# Nanobody variants against a DUF7673 protein

Target, a DUF7673 domain-containing protein from Hyphomicrobiales: MDETTRAAFERLLTIARSDTGQSRRVADFILAWWNAMDLGGFDIADLFAVDEAIARDMATVFAYVASRPVAEYPEAYRTEIEDVIQQWRPDVWAKATEAV

Starting nanobody: QVQLQESGGGLVQAGGSLRLSCAASGRTISDYAMGWFRQAPGKEREFVATISSSGGSTYYTDSVKGRFTISRDNAKNTVYLQMNSLKPDDTAVYYCAARNLLSPPGSSEPYYAYWGQGTQVTVSS

Co-folded model of the target and the binder:
Amino acid sequence: MDETTRAAFERLLTIARSDTGQSRRVADFILAWWNAMDLGGFDIADLFAVDEAIARDMATVFAYVASRPVAEYPEAYRTEIEDVIQQWRPDVWAKATEAV
Amino acid sequence: QVQLQESGGGLVQAGGSLRLSCAASGRTISDYAMGWFRQAPGKEREFVATISSSGGSTYYTDSVKGRFTISRDNAKNTVYLQMNSLKPDDTAVYYCAARNLLSPPGSSEPYYAYWGQGTQVTVSS
């Protein structure tokens, strides 16, 4: 992951771990990359409901993902992404921690 | 924590069908996404299909799409792979696998924590 993409993703991750009106939409974006199958997808119309800077960071990350020749996930951020899951997908978190 | 046991494999002629079952014990499969993998002689084990914990989402590798169907019955703690229009290239040992809901999905073996012993499927010409 190049520095520009990493910086964009880290800004998004910080927002998703906060408690603002936009944080849920940013969480939806991050979790759609991580595991949309179990955590839900991202509604493209939410691009109209976030700040322009946030939408640009989403576009940067999306362009990176689109350029991957094989499936790739942001594994280095697993701990932070699990915090996002716990905050924004509490029912999935409860099932998964009971299973482990 | 969860133990998986495949059954339903066997010898079948090309064009035929088989239904594989994966019985789970130790834990309920409702807490896991489930997958099927296969390994042909001399090849690496490859992803075949996966189903979400709720059963609402499924994904298939391209070579089986339209011919294979993954399903689950959480009340029976069992996952199925219905295989139709079988080809000799489908000959492999088929493995059932379970992954934690917190991990990324899909085709990658490292995301699957629990595996069965496998069941042999042989498709003759």

The site on the target is mostly helical and brings together W34 to L39, a patch from Y73 to I85, and the C-terminal stretch from V92 onward. Numbering is sequential along each chain and follows no antibody scheme.

The binder's CDR3 supplies most of the contacts. Its L101, L102 and S103 make backbone hydrogen bonds to target W34 or N35, and its R99 forms a salt bridge with target D38. In CDR2, T50, S52 and S57 gather around target M37, while CDR1 lies near the target's C-terminal tail.

All structures and binding effects here come from computation and would have to be confirmed by experiment. Each variant is compared with the parent, the best design so far.

## 1. T58W

T58W, in CDR2, is predicted to stabilize the complex. Threonine only grazes target M37, and tryptophan does the same, while binder L101 loses its contact with target K95. These contacts do not explain the gain. The change is carried forward in the new parent.

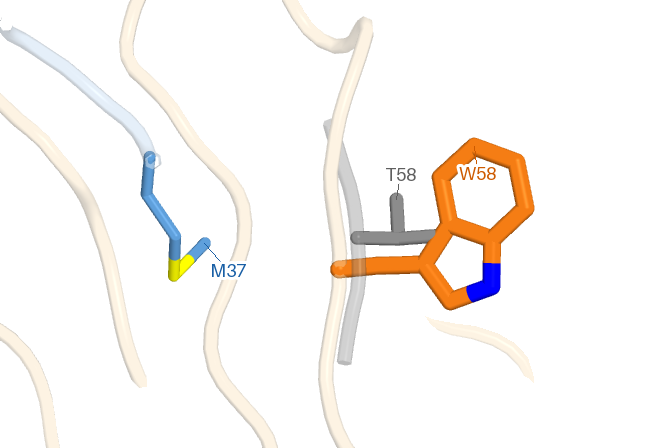
T58W beside target M37, with the old side chain in gray, the new one in orange and the target in blue. Only one of the repeated predictions is pictured each time, with dashes for its possible hydrogen bonds; the description keeps to bonds found in a majority of the models.

## 2. Y32F

With Y32F, in CDR1, predicted binding is essentially unchanged. The parent's tyrosine rests against target A99, whereas phenylalanine, which lacks the hydroxyl, makes no persistent contact with the target. This suggests that the contact contributes little. The parent keeps Y32.

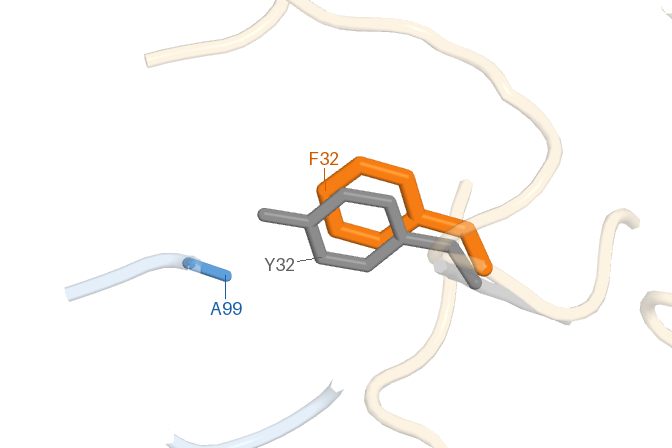
Y32F shown with target A99.

## 3. S52Y

S52Y is predicted to be deleterious. The small CDR2 serine sits against target M37, and with tyrosine in its place the binding geometry is uncertain. A bulky ring may be hard to accommodate so close to the methionine. The change is dropped.

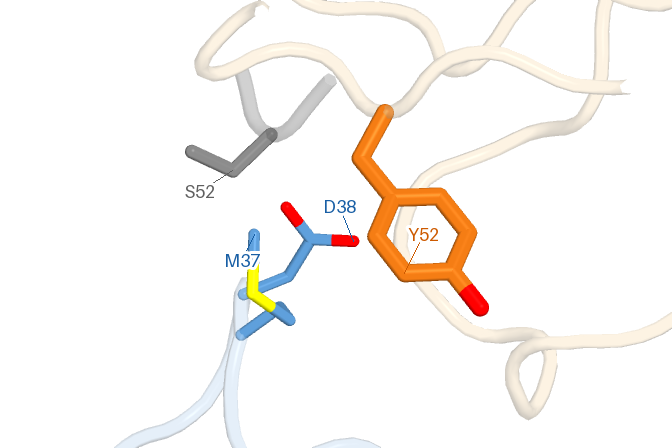
S52Y shown with target M37 and D38.

## 4. L102W

L102W is predicted to destabilize the complex strongly. In the parent, this CDR3 leucine nestles against target I85, W93 and A96 and makes a backbone hydrogen bond to target W34. The variant has no reliable bound arrangement. Tryptophan is also hydrophobic, so its size and shape are the likelier problem on this nonpolar patch. L102 stays.

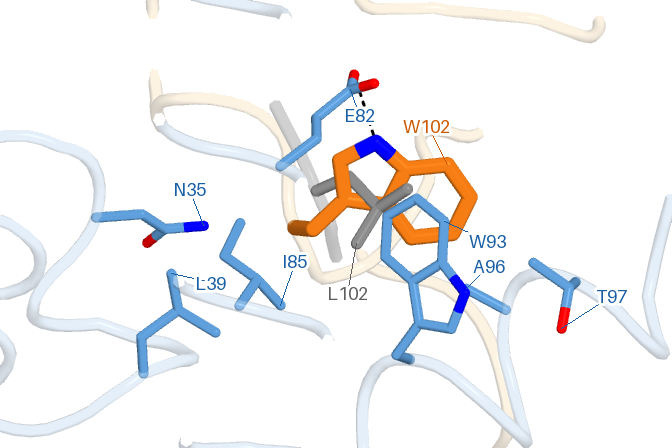
L102W among target residues including I85, W93 and A96.

## 5. Y32H

Predicted binding is greatly reduced by Y32H. Tyrosine touches target A99, but the histidine cannot be placed with confidence. Loss of that contact is an unlikely cause, since phenylalanine gives it up at no evident cost. The position may instead need a larger, less polar ring, perhaps to support the binder's own loops. The parent is retained.

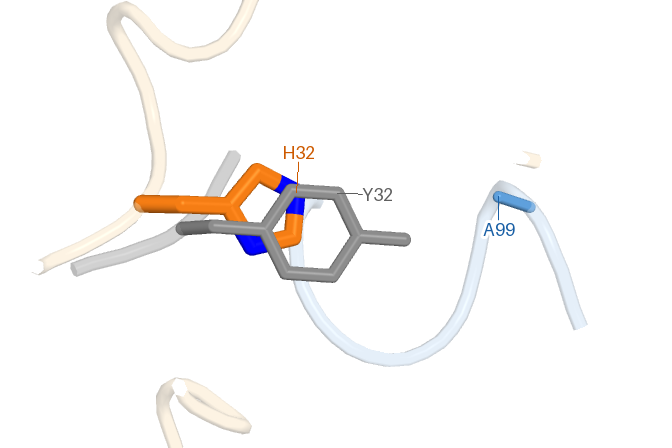
Y32H shown with target A99.

## 6. L102P

L102P is predicted to be highly deleterious. Leucine's fit against target I85, W93 and A96 gives way to an uncertain binding mode. Proline has less reach, lacks a backbone NH and restricts the chain, so it could compromise both the hydrophobic contacts and the backbone hydrogen bond to target W34. The change is not kept.

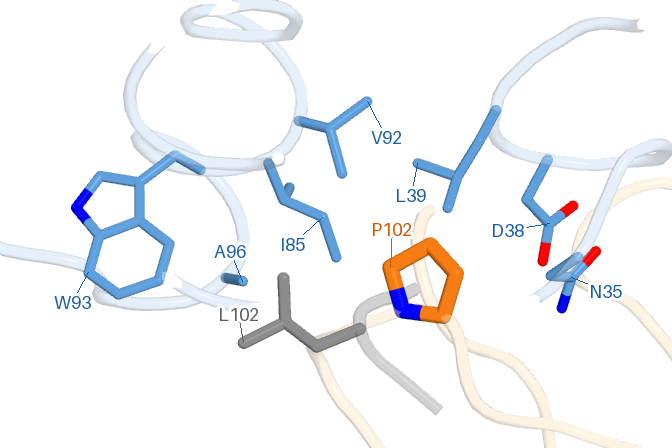
L102P with nearby target residues, including I85, V92, W93 and A96.

## 7. S57V

S57V, in CDR2, reduces predicted binding. Serine and valine both lie against target M37, so the contacts offer no clear cause. A nonpolar group might seem a good partner for methionine, but valine's branched shape or lack of polarity may suit this loop poorly. S57 remains.

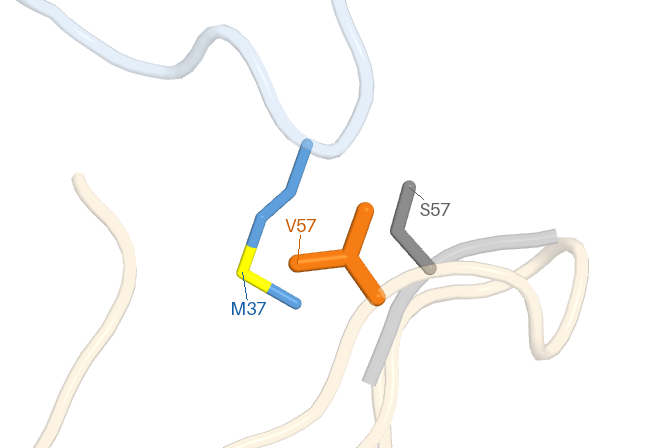
S57V beside target M37.

## 8. S57D

S57D is predicted to be neutral. Aspartate keeps serine's contact with target M37, and elsewhere binder R27 gains a hydrogen bond to the backbone of target A99, with no net benefit. Together with the valine result, this suggests that position 57 is more comfortable with a small polar residue. The parent stays as it is.

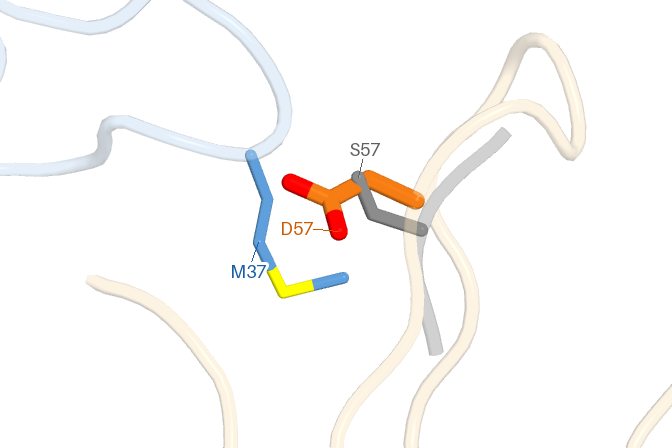
S57D beside target M37.

## 9. P104L

P104L, in CDR3, is predicted to destabilize the complex severely. The proline lies against target W34 and Y73, while the leucine variant has no well-defined bound structure. Proline rings pair well with aromatic side chains and also stiffen a loop, and leucine may lose both advantages. The change is discarded.

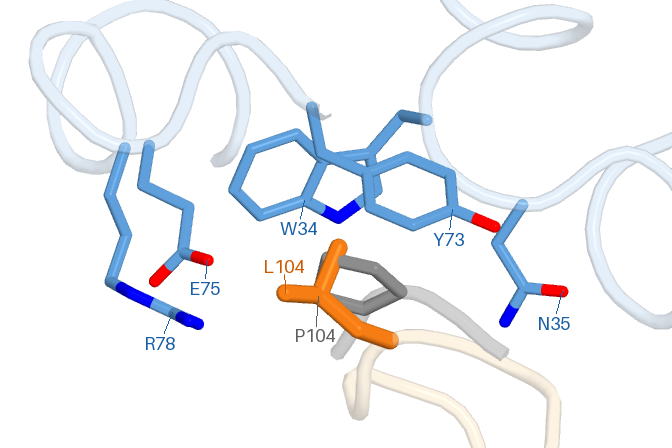
P104L with target W34, N35, Y73, E75 and R78.

## 10. P104V

With P104V, predicted binding falls sharply. How valine would meet target W34 and Y73, the proline's partners, is unresolved. Valine is nonpolar and close to proline in size, so excess bulk alone is unlikely to explain the losses at this position. The ring itself appears to matter, and P104 is kept.

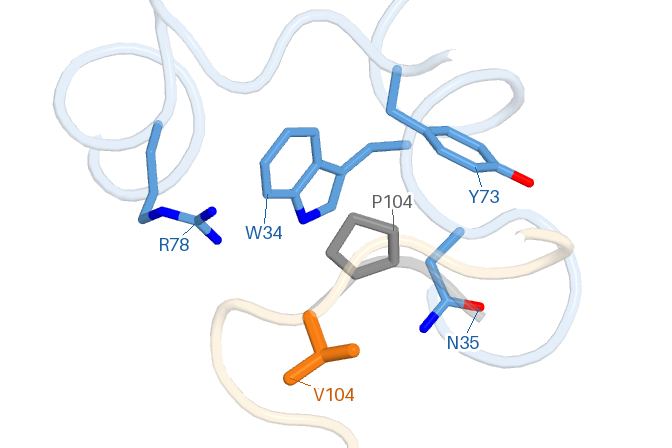
P104V with target W34, N35, Y73 and R78.

## 11. S52D

S52D is predicted to destabilize the complex. Serine contacts target M37, but no dependable placement emerges for aspartate. A negative charge near target D38 could be unfavorable, although uncharged tyrosine is also deleterious here, so limited room is the simpler shared explanation. The parent keeps S52.

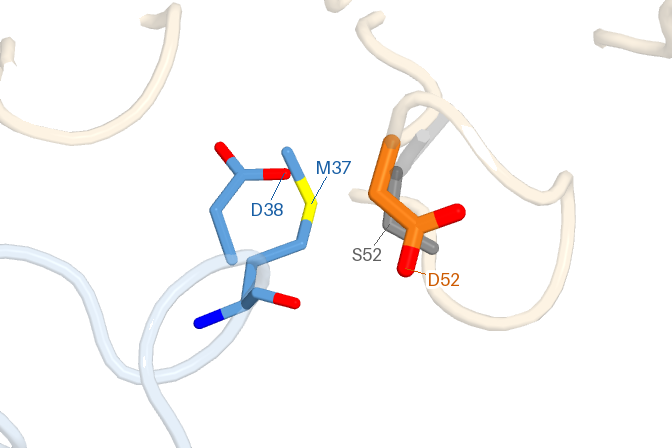
S52D shown with target M37 and D38.

## 12. P105A

Predicted binding is greatly improved by P105A. In the parent, this CDR3 proline touches target N35, M37 and Y73. Alanine retains the N35 contact, gives up the others and forms a backbone-to-backbone hydrogen bond with target W34. Binder L101 also regains its contact with target K95.

Replacing proline frees a backbone NH and relaxes the chain, which plausibly allows the new bond. That bond may be worth more than the lost side-chain contacts. P105A joins T58W in the new parent.

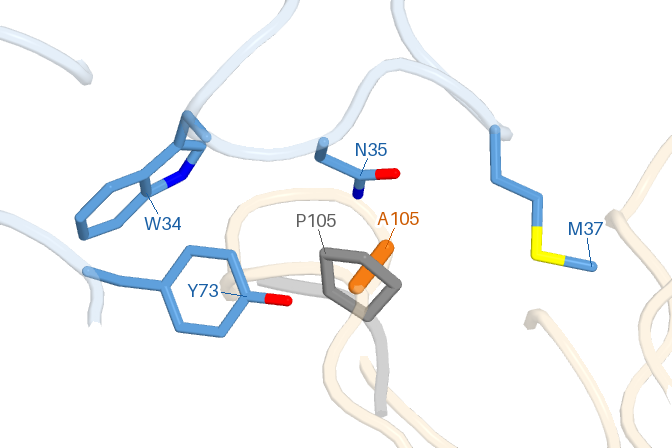
P105A with target W34, N35, M37 and Y73.

## 13. S52K

S52K is predicted to be strongly deleterious. Lysine still touches target M37, but binder T50 and S57 no longer do, and binder L101 loses its backbone hydrogen bond to target N35. In exchange, binder D31 forms a salt bridge with target K95, and L101 reaches target A96. The long side chain seems to shift the binder on the site, at a cost the new contacts do not repay. The change is dropped.

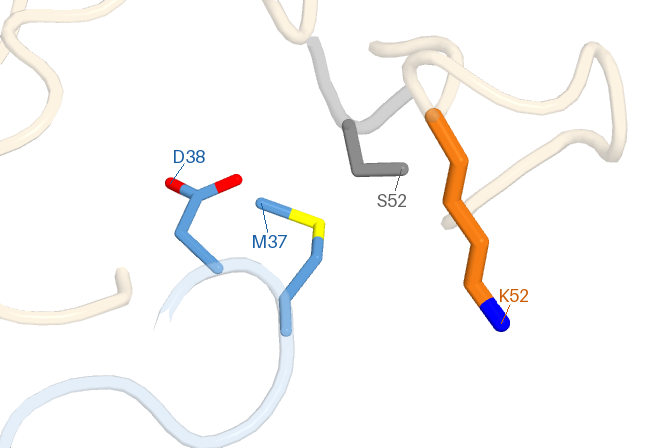
S52K shown with target M37 and D38.

## 14. P104S

P104S causes a large drop in predicted binding. Serine preserves the contacts with target W34 and Y73 and adds a hydrogen bond to target E75. However, the backbone bond from binder L101 to target N35 disappears, as does the contact between binder Y111 and target Y73. As with leucine and valine, the likely cost is the loss of proline's hold on the loop's shape. P104 stays.

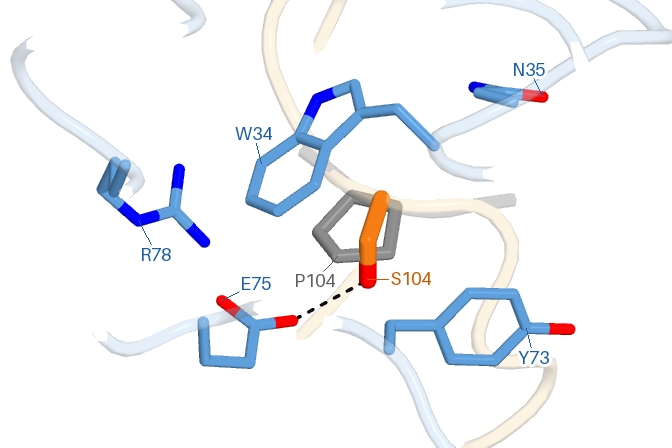
P104S with target W34, N35, Y73, E75 and R78.

## 15. L102P

L102P, now made in the parent carrying A105, is again predicted to destabilize the complex strongly. Leucine has the same hydrogen bond to target W34 and the same contacts with target I85, W93 and A96, and the proline variant again lacks a trustworthy placement. The added backbone bond at binder position 105 apparently cannot compensate. The parent is unchanged.

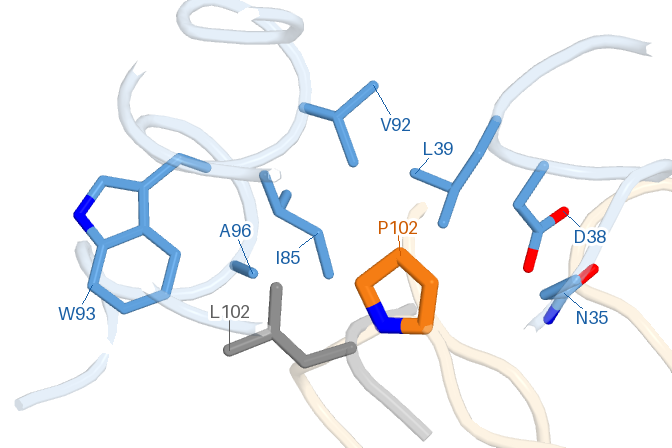
L102P among target residues including N35, I85, W93 and A96.

## 16. S52F

With S52F, predicted binding is much reduced. Phenylalanine keeps the contact with target M37 but reproduces the lysine pattern: binder T50 and S57 leave M37, and binder L101 loses its backbone bond to target N35. Binder D31 again pairs with target K95, and L101 touches target A96. The same response to such different side chains points to bulk as the cause. The change is not adopted.

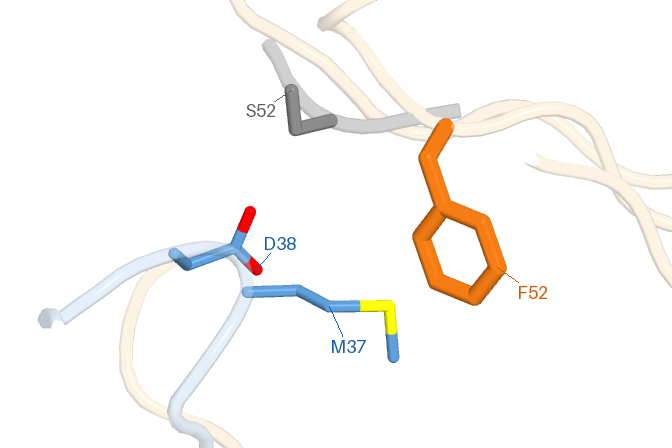
S52F shown with target M37 and D38.

## Final design

The best design carries T58W and P105A. Its predicted binding is greatly improved over the starting nanobody, and its interface is modelled with confidence.

Final sequence: QVQLQESGGGLVQAGGSLRLSCAASGRTISDYAMGWFRQAPGKEREFVATISSSGGSWYYTDSVKGRFTISRDNAKNTVYLQMNSLKPDDTAVYYCAARNLLSPAGSSEPYYAYWGQGTQVTVSS

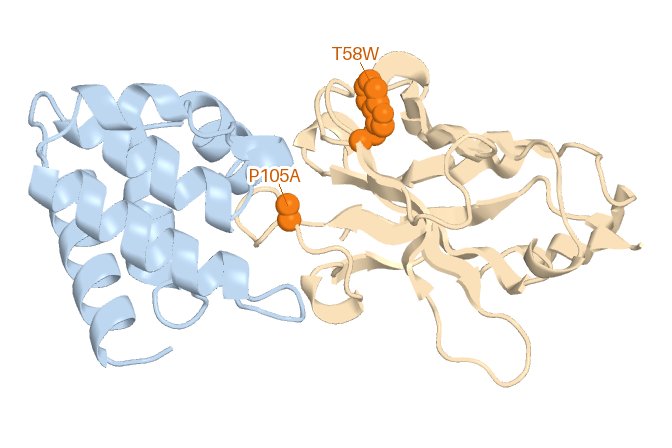
The final complex, with the target in pale blue, the binder in pale orange and the side chains changed by T58W and P105A as orange spheres.

## What this target wants from a binder

The predictions favor a CDR3 whose backbone hydrogen bonds to target W34 and N35, through binder positions 101, 102, 103 and 105. Leucine is preferred at 102, against the hydrophobic patch of target I85, W93 and A96. Proline is preferred at 104, beside target W34 and Y73, yet at 105 alanine, with its free backbone NH, does far better than proline. Binder R99 pairs with target D38, and binder Y111 meets target Y73 and E75, though no variant tests either.

Around target M37, the predictions favor small polar binder residues: serine at 52, and serine or aspartate at 57. Tryptophan at binder position 58 is predicted to help for reasons the contacts leave open, and position 32 accepts tyrosine or phenylalanine.

The binder changes they disfavor are larger side chains at 52, valine at 57, histidine at 32, tryptophan or proline at 102, and loss of the proline at 104. A new salt bridge or side-chain hydrogen bond is no assurance of better predicted binding, especially when it comes with the loss of a backbone bond to target N35.